Client: The target is Colicin D immunity protein domain-containing protein, from Eubacteriales.

Target sequence: MDELKQLFKELFILLEQNGDSSYSSQMKILERVLKIIDGDGDDLEKFSQVACEYKKLFLPKSGLSEFYVWKDELAERKKINDTLETIKKRLWEIFG

Starting minibinder: SEEEEEEEKAEQKEIIEIVKKLISKRKSEGVPSVEFLSAVFRKIIEVAWLGATPEEIEEDVNKIYEKVKEKENQ

The two are predicted to dock like this:
Amino acid sequence: MDELKQLFKELFILLEQNGDSSYSSQMKILERVLKIIDGDGDDLEKFSQVACEYKKLFLPKSGLSEFYVWKDELAERKKINDTLETIKKRLWEIFG
Amino acid sequence: SEEEEEEEKAEQKEIIEIVKKLISKRKSEGVPSVEFLSAVFRKIIEVAWLGATPEEIEEDVNKIYEKVKEKENQ
Repeated sequence: MDELKQLFKELFILLEQNGDSSYSSQMKILERVLKIIDGDGDDLEKFSQVACEYKKLFLPKSGLSEFYVWKDELAERKKINDTLETIKKRLWEIFG
Repeated sequence: SEEEEEEEKAEQKEIIEIVKKLISKRKSEGVPSVEFLSAVFRKIIEVAWLGATPEEIEEDVNKIYEKVKEKENQ
């Protein structure tokens, strides 16, 4: 569960710092995910609930599946989006 | 039939409770990995344990655990 907390926390920070109001639903989902991970409960139940929320975050053609951070500076743009892709790849390996 | 679907749902709920207890026992021996939880969760979604005895489920969960542990040590 610690790896999941780190992945979703980093994703939340990236979206908070770089997203706009169109991602408010995804921000709420991420808050709910982090509360599930930190809450009381069975690990299998937590995993199941987080898997369900993950599917909502990464629906085809919507949500975070199409999220990309634009920055004028190429180095900054590459750094942020490479981090984002690393998170997305690991989440897909876990839930995909 | 509707009656068969209700029996399968009830059996699946019993399977989930057995699996939760097996995972809880392993928590005292170590924290279950994300890979282990993912593999077990997939078995539940696939309804792989319908018709299995509790002993068969435990044996399969133990095999999943050992397979995951082997991968993590590579």

Consultant: All structures and binding effects here are predictions, so experiments might show something different.

Client: The first round is E35D. Binder Glu35 forms a salt bridge with target Arg90 but lies near target Glu3. Should I expect binding to change?

Consultant: Yes, for the better, by prediction. Asp35, in helix 2, keeps the bridge, and its shorter side chain probably eases repulsion from Glu3. Binder Ile16 and Leu37 also gain contact with target Leu44. This becomes the parent sequence for further substitutions.

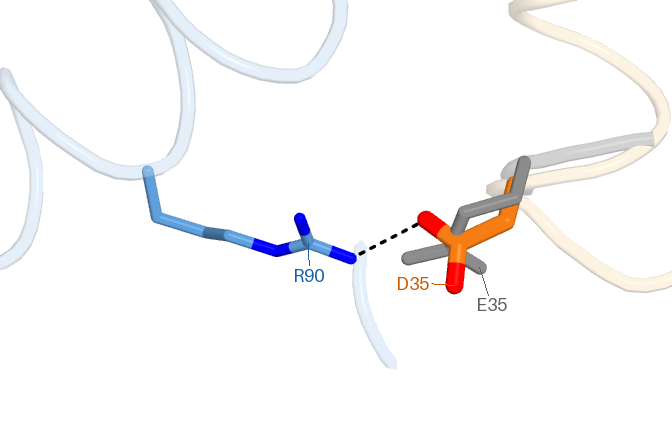
E35D beside target Arg90, with the old side chain gray, the new one orange and the target's residues blue. Throughout, dashed lines are the polar contacts of just the one model drawn; only those that persist from model to model count as bonds in the text.

Client: Binder Val19, in helix 1, rests against target Leu44. Does V19A reduce the hold?

Consultant: Yes, the predicted hold drops sharply, and no reliable pose emerges. Alanine is probably too small to cover that leucine.

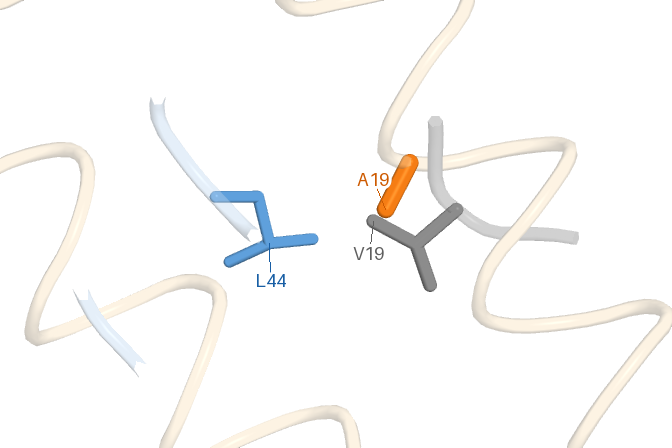
V19A beside target Leu44.

Client: What would you expect from V19F/F41N/R42H? Binder Val19 touches target Leu44, Phe41 meets target Phe47, Ser48 and Ala51, and Arg42 hydrogen-bonds to the target backbone at Glu93 and Gly96.

Consultant: Expect much weaker binding, with no dependable placement. Crowding, lost aromatic contact or lost hydrogen bonds could each contribute.

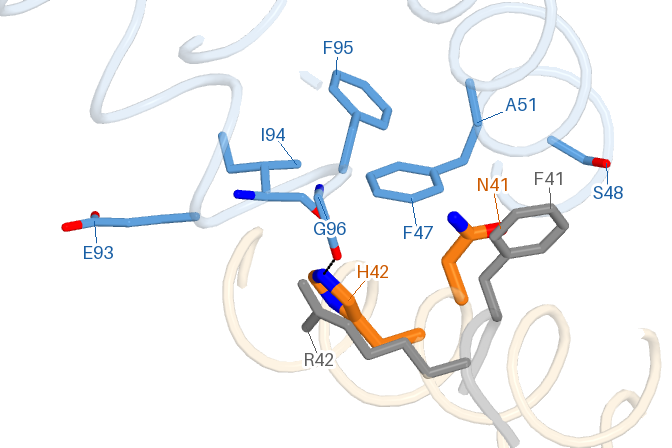
R42H and F41N near target Phe47, Ser48, Glu93 and Gly96.

Client: Binder Ile23, in helix 1, also meets target Leu44. Does I23A leave binding intact?

Consultant: No, predicted binding is far worse, and the pose is uncertain. Leu44 seems to need substantial hydrophobic side chains around it.

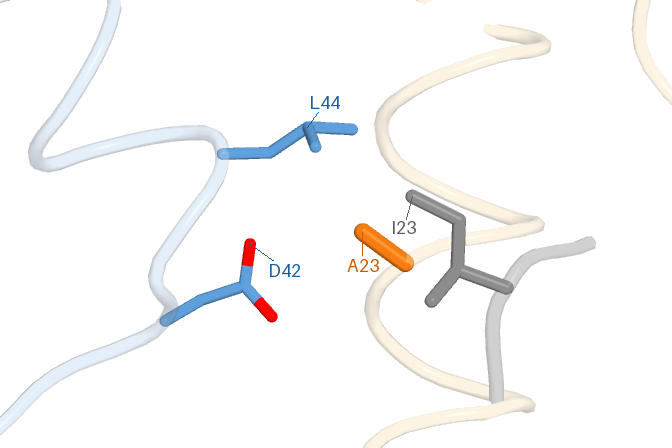
I23A near target Asp42 and Leu44.

Client: Does F41T loosen the grip, given that binder Phe41 lies against target Phe47, Ser48 and Ala51?

Consultant: Yes, the modelled grip weakens. Thr41 reaches only Phe47, suggesting that it cannot span the surface a ring covers.

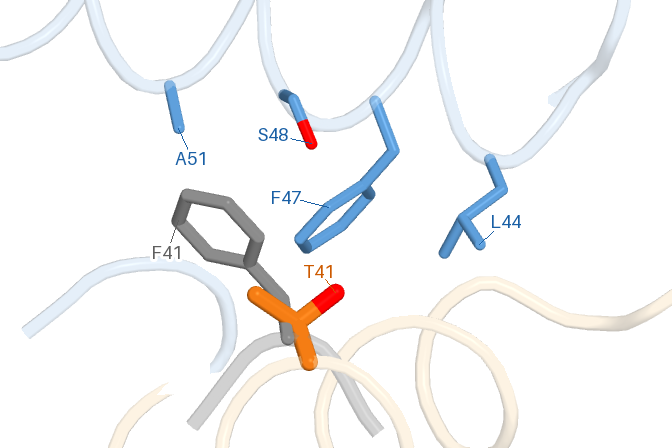
F41T near target Phe47, Ser48 and Ala51.

Client: What about E17R/K20E/D35H? Binder Glu17 lies near target Glu45, Lys20 touches target Asp42 and Leu44 and forms a salt bridge with Glu45, and Asp35 pairs with target Arg90.

Consultant: Expect far weaker binding, without a trustworthy pose. Both salt bridges are probably lost, and Glu20 would face an acidic patch, though the individual effects cannot be separated.

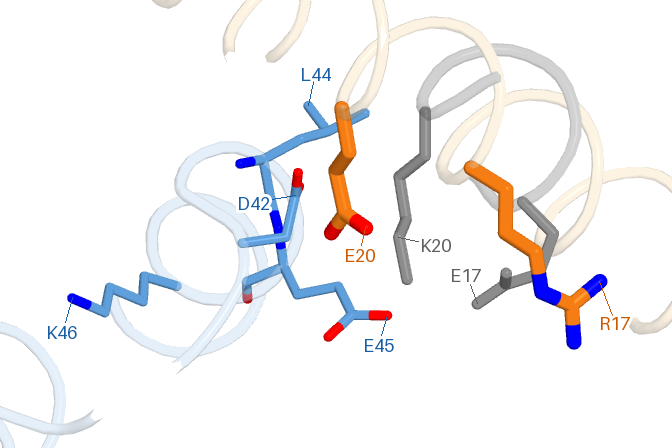
K20E and E17R, laid onto the parent's pose, near target Asp42 and Glu45.

Client: Does K20Y alone change binding? It replaces the binder lysine that meets target Asp42, Leu44 and Glu45.

Consultant: It changes predicted binding greatly for the worse, leaving no clear placement. Tyrosine offers bulk without charge, so this acidic patch likely needs a positive partner.

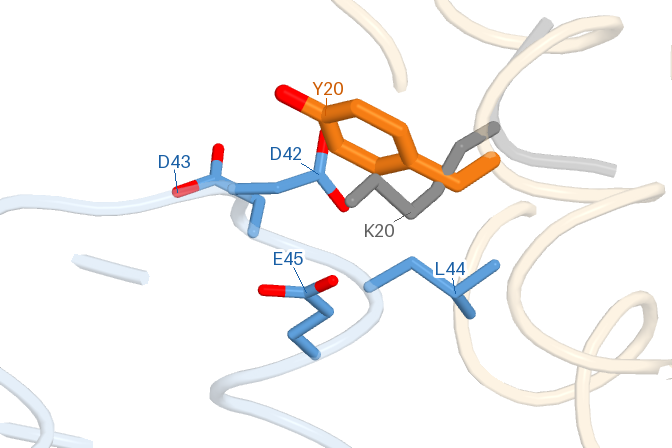
K20Y, laid onto the parent's pose, near target Asp42, Leu44 and Glu45.

Client: Does I16V/K20H/I23V/S38W reduce the hold? Binder Ile16, Lys20 and Ile23 surround target Leu44, while Ser38 hydrogen-bonds to target Ile94's backbone.

Consultant: Yes, the computed hold falls steeply, and the arrangement is unresolved. Smaller hydrophobic residues, a lost charge and a bulky tryptophan are all plausible causes.

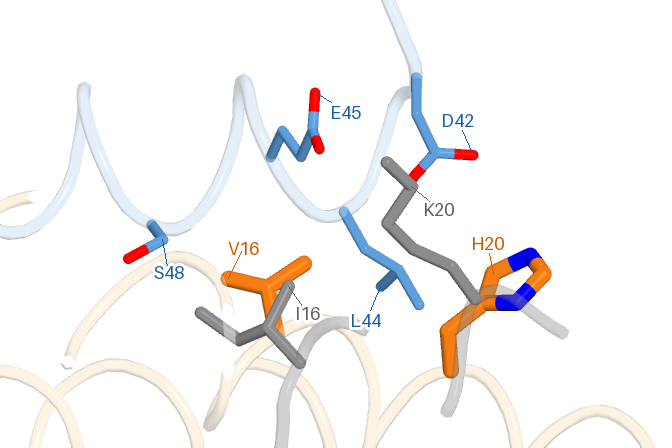
K20H and I16V near target Asp42, Leu44 and Glu45.

Client: Binder Val34, in helix 2, nestles against target Leu4 and Ile94. What would V34K do?

Consultant: Expect much weaker binding, with no reliable pose. This hydrophobic patch probably cannot accommodate a long, charged side chain.

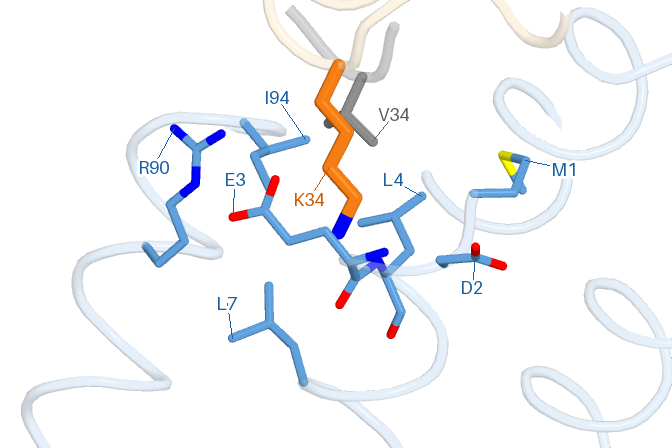
V34K, laid onto the parent's pose, near target Leu4 and Ile94.

Client: Binder Ile16, in helix 1, touches target Leu44. Should I expect I16M to change binding?

Consultant: Yes, the prediction improves. Met16 contacts both Leu44 and target Glu45, perhaps because it is longer and more flexible. I16M joins E35D in the parent sequence.

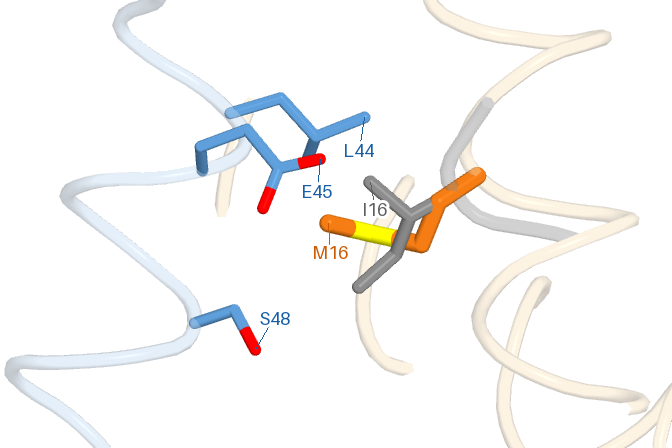
I16M beside target Leu44 and Glu45.

Client: Does K20S/V34S/S38F/R42N weaken the hold? Binder Lys20 pairs with target Glu45, Val34 and Ser38 touch target Ile94, and Arg42 bonds to the nearby target backbone.

Consultant: Yes, severely in the prediction, with no convincing pose. Contacts on both helices are probably disrupted, so no single substitution takes the blame.

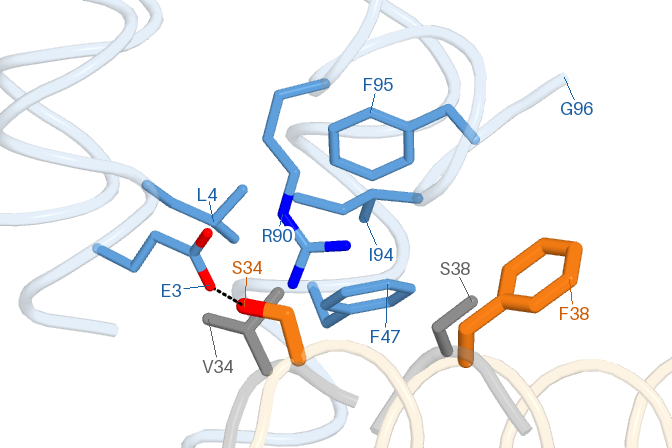
V34S and S38F near target Leu4, Phe47 and Ile94.

Client: What would you expect from E11R/F41H/E70A? Binder Phe41 covers target Phe47, Ser48 and Ala51, while Glu11 in helix 1 and Glu70 in helix 3 make no lasting contact.

Consultant: Expect stronger binding, probably. His41 gives up Ala51 but keeps a ring against Phe47 and Ser48 and adds a hydrogen bond to Ser48. That may explain the gain, although Arg11 and Ala70, still out of contact, make the binder less negative toward an acidic site. All three enter the parent sequence.

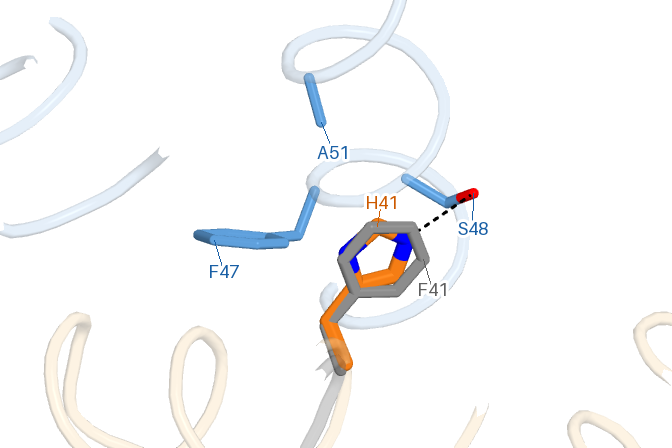
F41H near target Phe47, Ser48 and Ala51.

Client: Binder Lys13, in helix 1, has no regular target partner. Does K13Q leave binding intact?

Consultant: Yes, predicted binding is about the same. Gln13 hydrogen-bonds to target Glu45, while binder Arg42 loses its bond to target Ile94's backbone, possibly an even trade. The parent sequence stays.

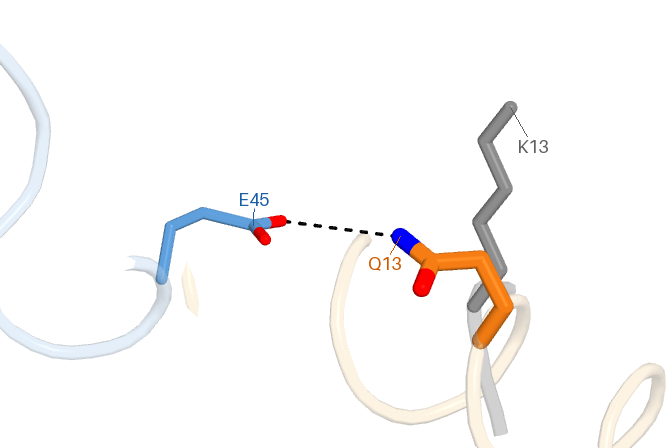
K13Q beside target Glu45.

Client: Does K13Q/I15S/S24E/E56Q reduce the hold? None of these binder positions, in helices 1 and 3, consistently touches the target.

Consultant: No, the predicted hold becomes firmer. Gln13 only grazes target Glu45, and the others remain out of contact. Target Leu44 regains binder Ile23 but loses binder Val40, and binder Arg42 loses its bonds to target Glu93 and Ile94. These shifts do not clearly explain the gain. All four substitutions join the parent sequence.

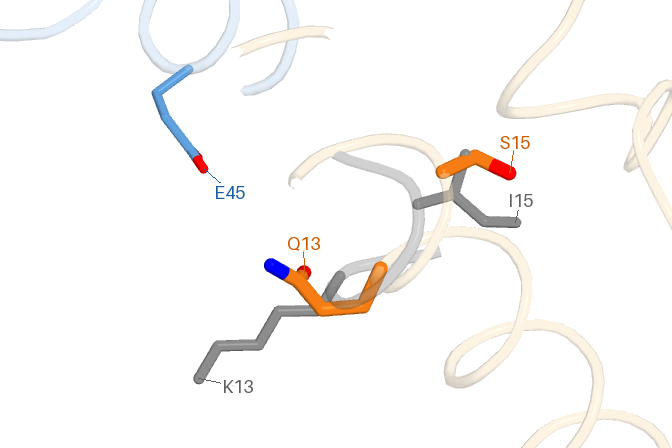
K13Q and I15S with target Glu45.

Client: What would V47L/E59K/E72K do? Binder Val47 is in a loop and both glutamates are in helix 3, all without stable target contacts.

Consultant: Expect weaker binding, likely. The new residues find no partners either. Binder Gln13 and Arg42 gain hydrogen bonds, while binder Leu37 loses target Asp43, leaving the cause unclear.

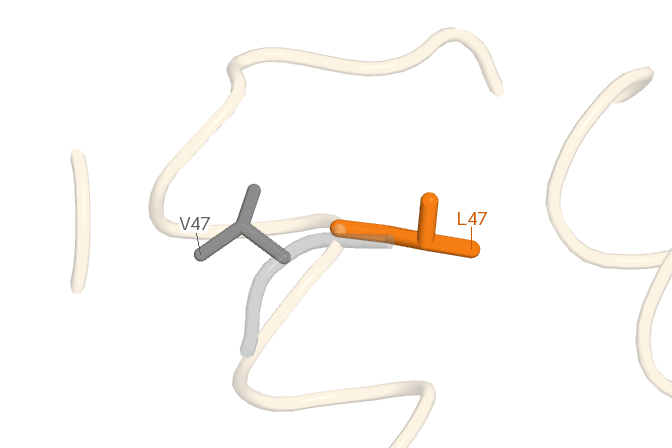
V47L, with no target residue close enough to draw.

Client: Should E17D/V34A/D35L/S38G change binding? Binder Glu17 lies near target Glu45, Val34 meets target Leu4 and Ile94, Asp35 pairs with target Arg90, and Ser38 touches target Phe47 and bonds to Ile94.

Consultant: Yes, predicted binding is far worse. Asp17 still faces a like charge, and Ala34 keeps its neighbors. Leu35 lies against target Arg90, Glu93 and Ile94 without a salt bridge, while Gly38 loses the hydrogen bond and most contact. Those polar losses may matter, as may glycine's tendency to destabilize helices.

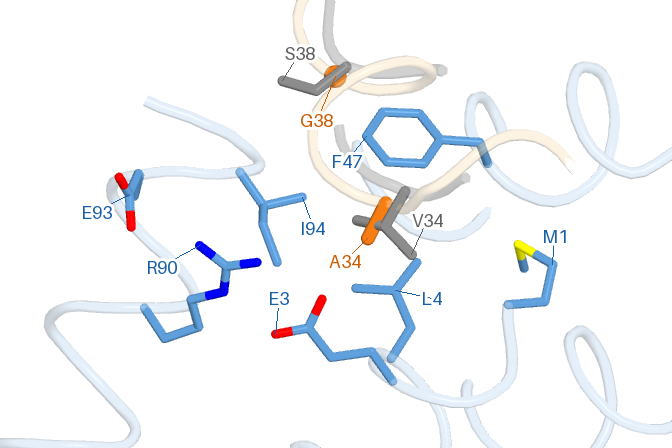
V34A and S38G near target Leu4, Phe47 and Ile94.

Client: In the current parent sequence, Val19 still touches target Leu44. Does V19A reduce the hold here?

Consultant: Yes, the modelled hold is reduced, though less drastically than before. Ala19 hardly reaches Leu44. Binder Val40 now contacts that leucine and binder Arg42 regains backbone bonds, but apparently these do not fully compensate.

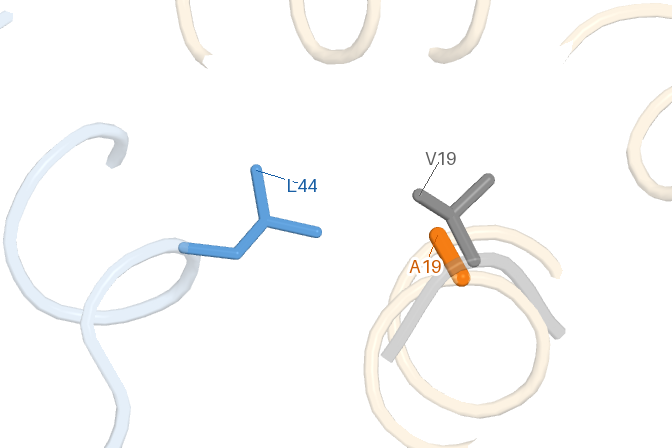
V19A beside target Leu44.

Client: Binder Ala10, in helix 1, has no persistent target contact. What would you expect from A10R?

Consultant: Expect roughly unchanged binding. Arg10 finds no partner, probably lying too far away, and binder Met16 loses contact with target Glu45. The substitution is not kept.

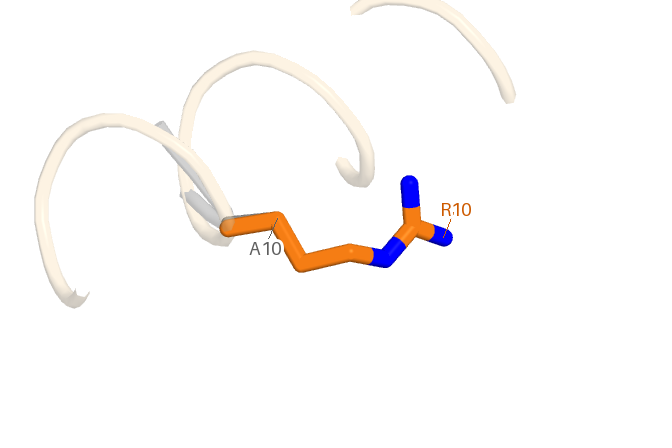
A10R, with no target residue close enough to draw.

Client: Which design comes out best?

Consultant: The one carrying E11R/K13Q/I15S/I16M/S24E/E35D/F41H/E56Q/E70A. It is predicted to bind far better than the start, with a confidently modelled interface.

Its sequence is: SEEEEEEEKARQQESMEIVKKLIEKRKSEGVPSVDFLSAVHRKIIEVAWLGATPEQIEEDVNKIYEKVKAKENQ

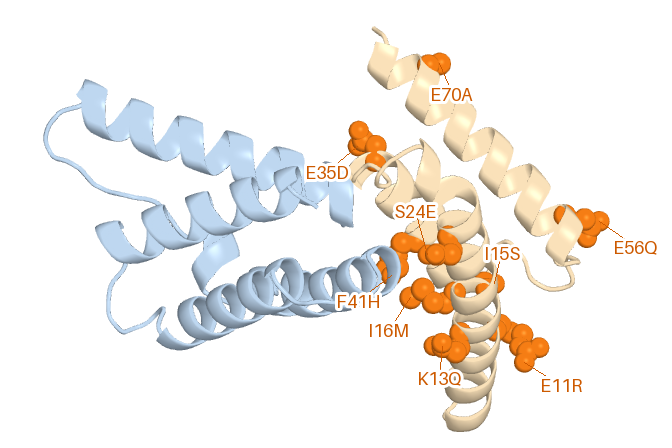
The final complex, with the target pale blue, the binder pale orange and side chains that differ from the start as orange spheres.

Client: So what does this target want from a binder?

Consultant: The predictions favor hydrophobic cover for target Leu44, supplied by binder Met16, Val19, Ile23 and Leu37, and a compact nonpolar Val34 against target Leu4 and Ile94. They also favor complementary charges: binder Lys20 for target Glu45, and the short Asp35 for target Arg90, clear of target Glu3.

At binder position 41, a ring that reaches target Phe47 and Ser48 appears best, although histidine's advantage is never isolated. Binder Ser38 and Arg42 supply hydrogen bonds to the target backbone and seem worth keeping, though they too change only in combinations.

The predictions argue against shrinking binder positions 19, 23 or 41, removing the positive charge at 20, or putting lysine at 34. An added hydrogen bond does not by itself ensure better predicted binding.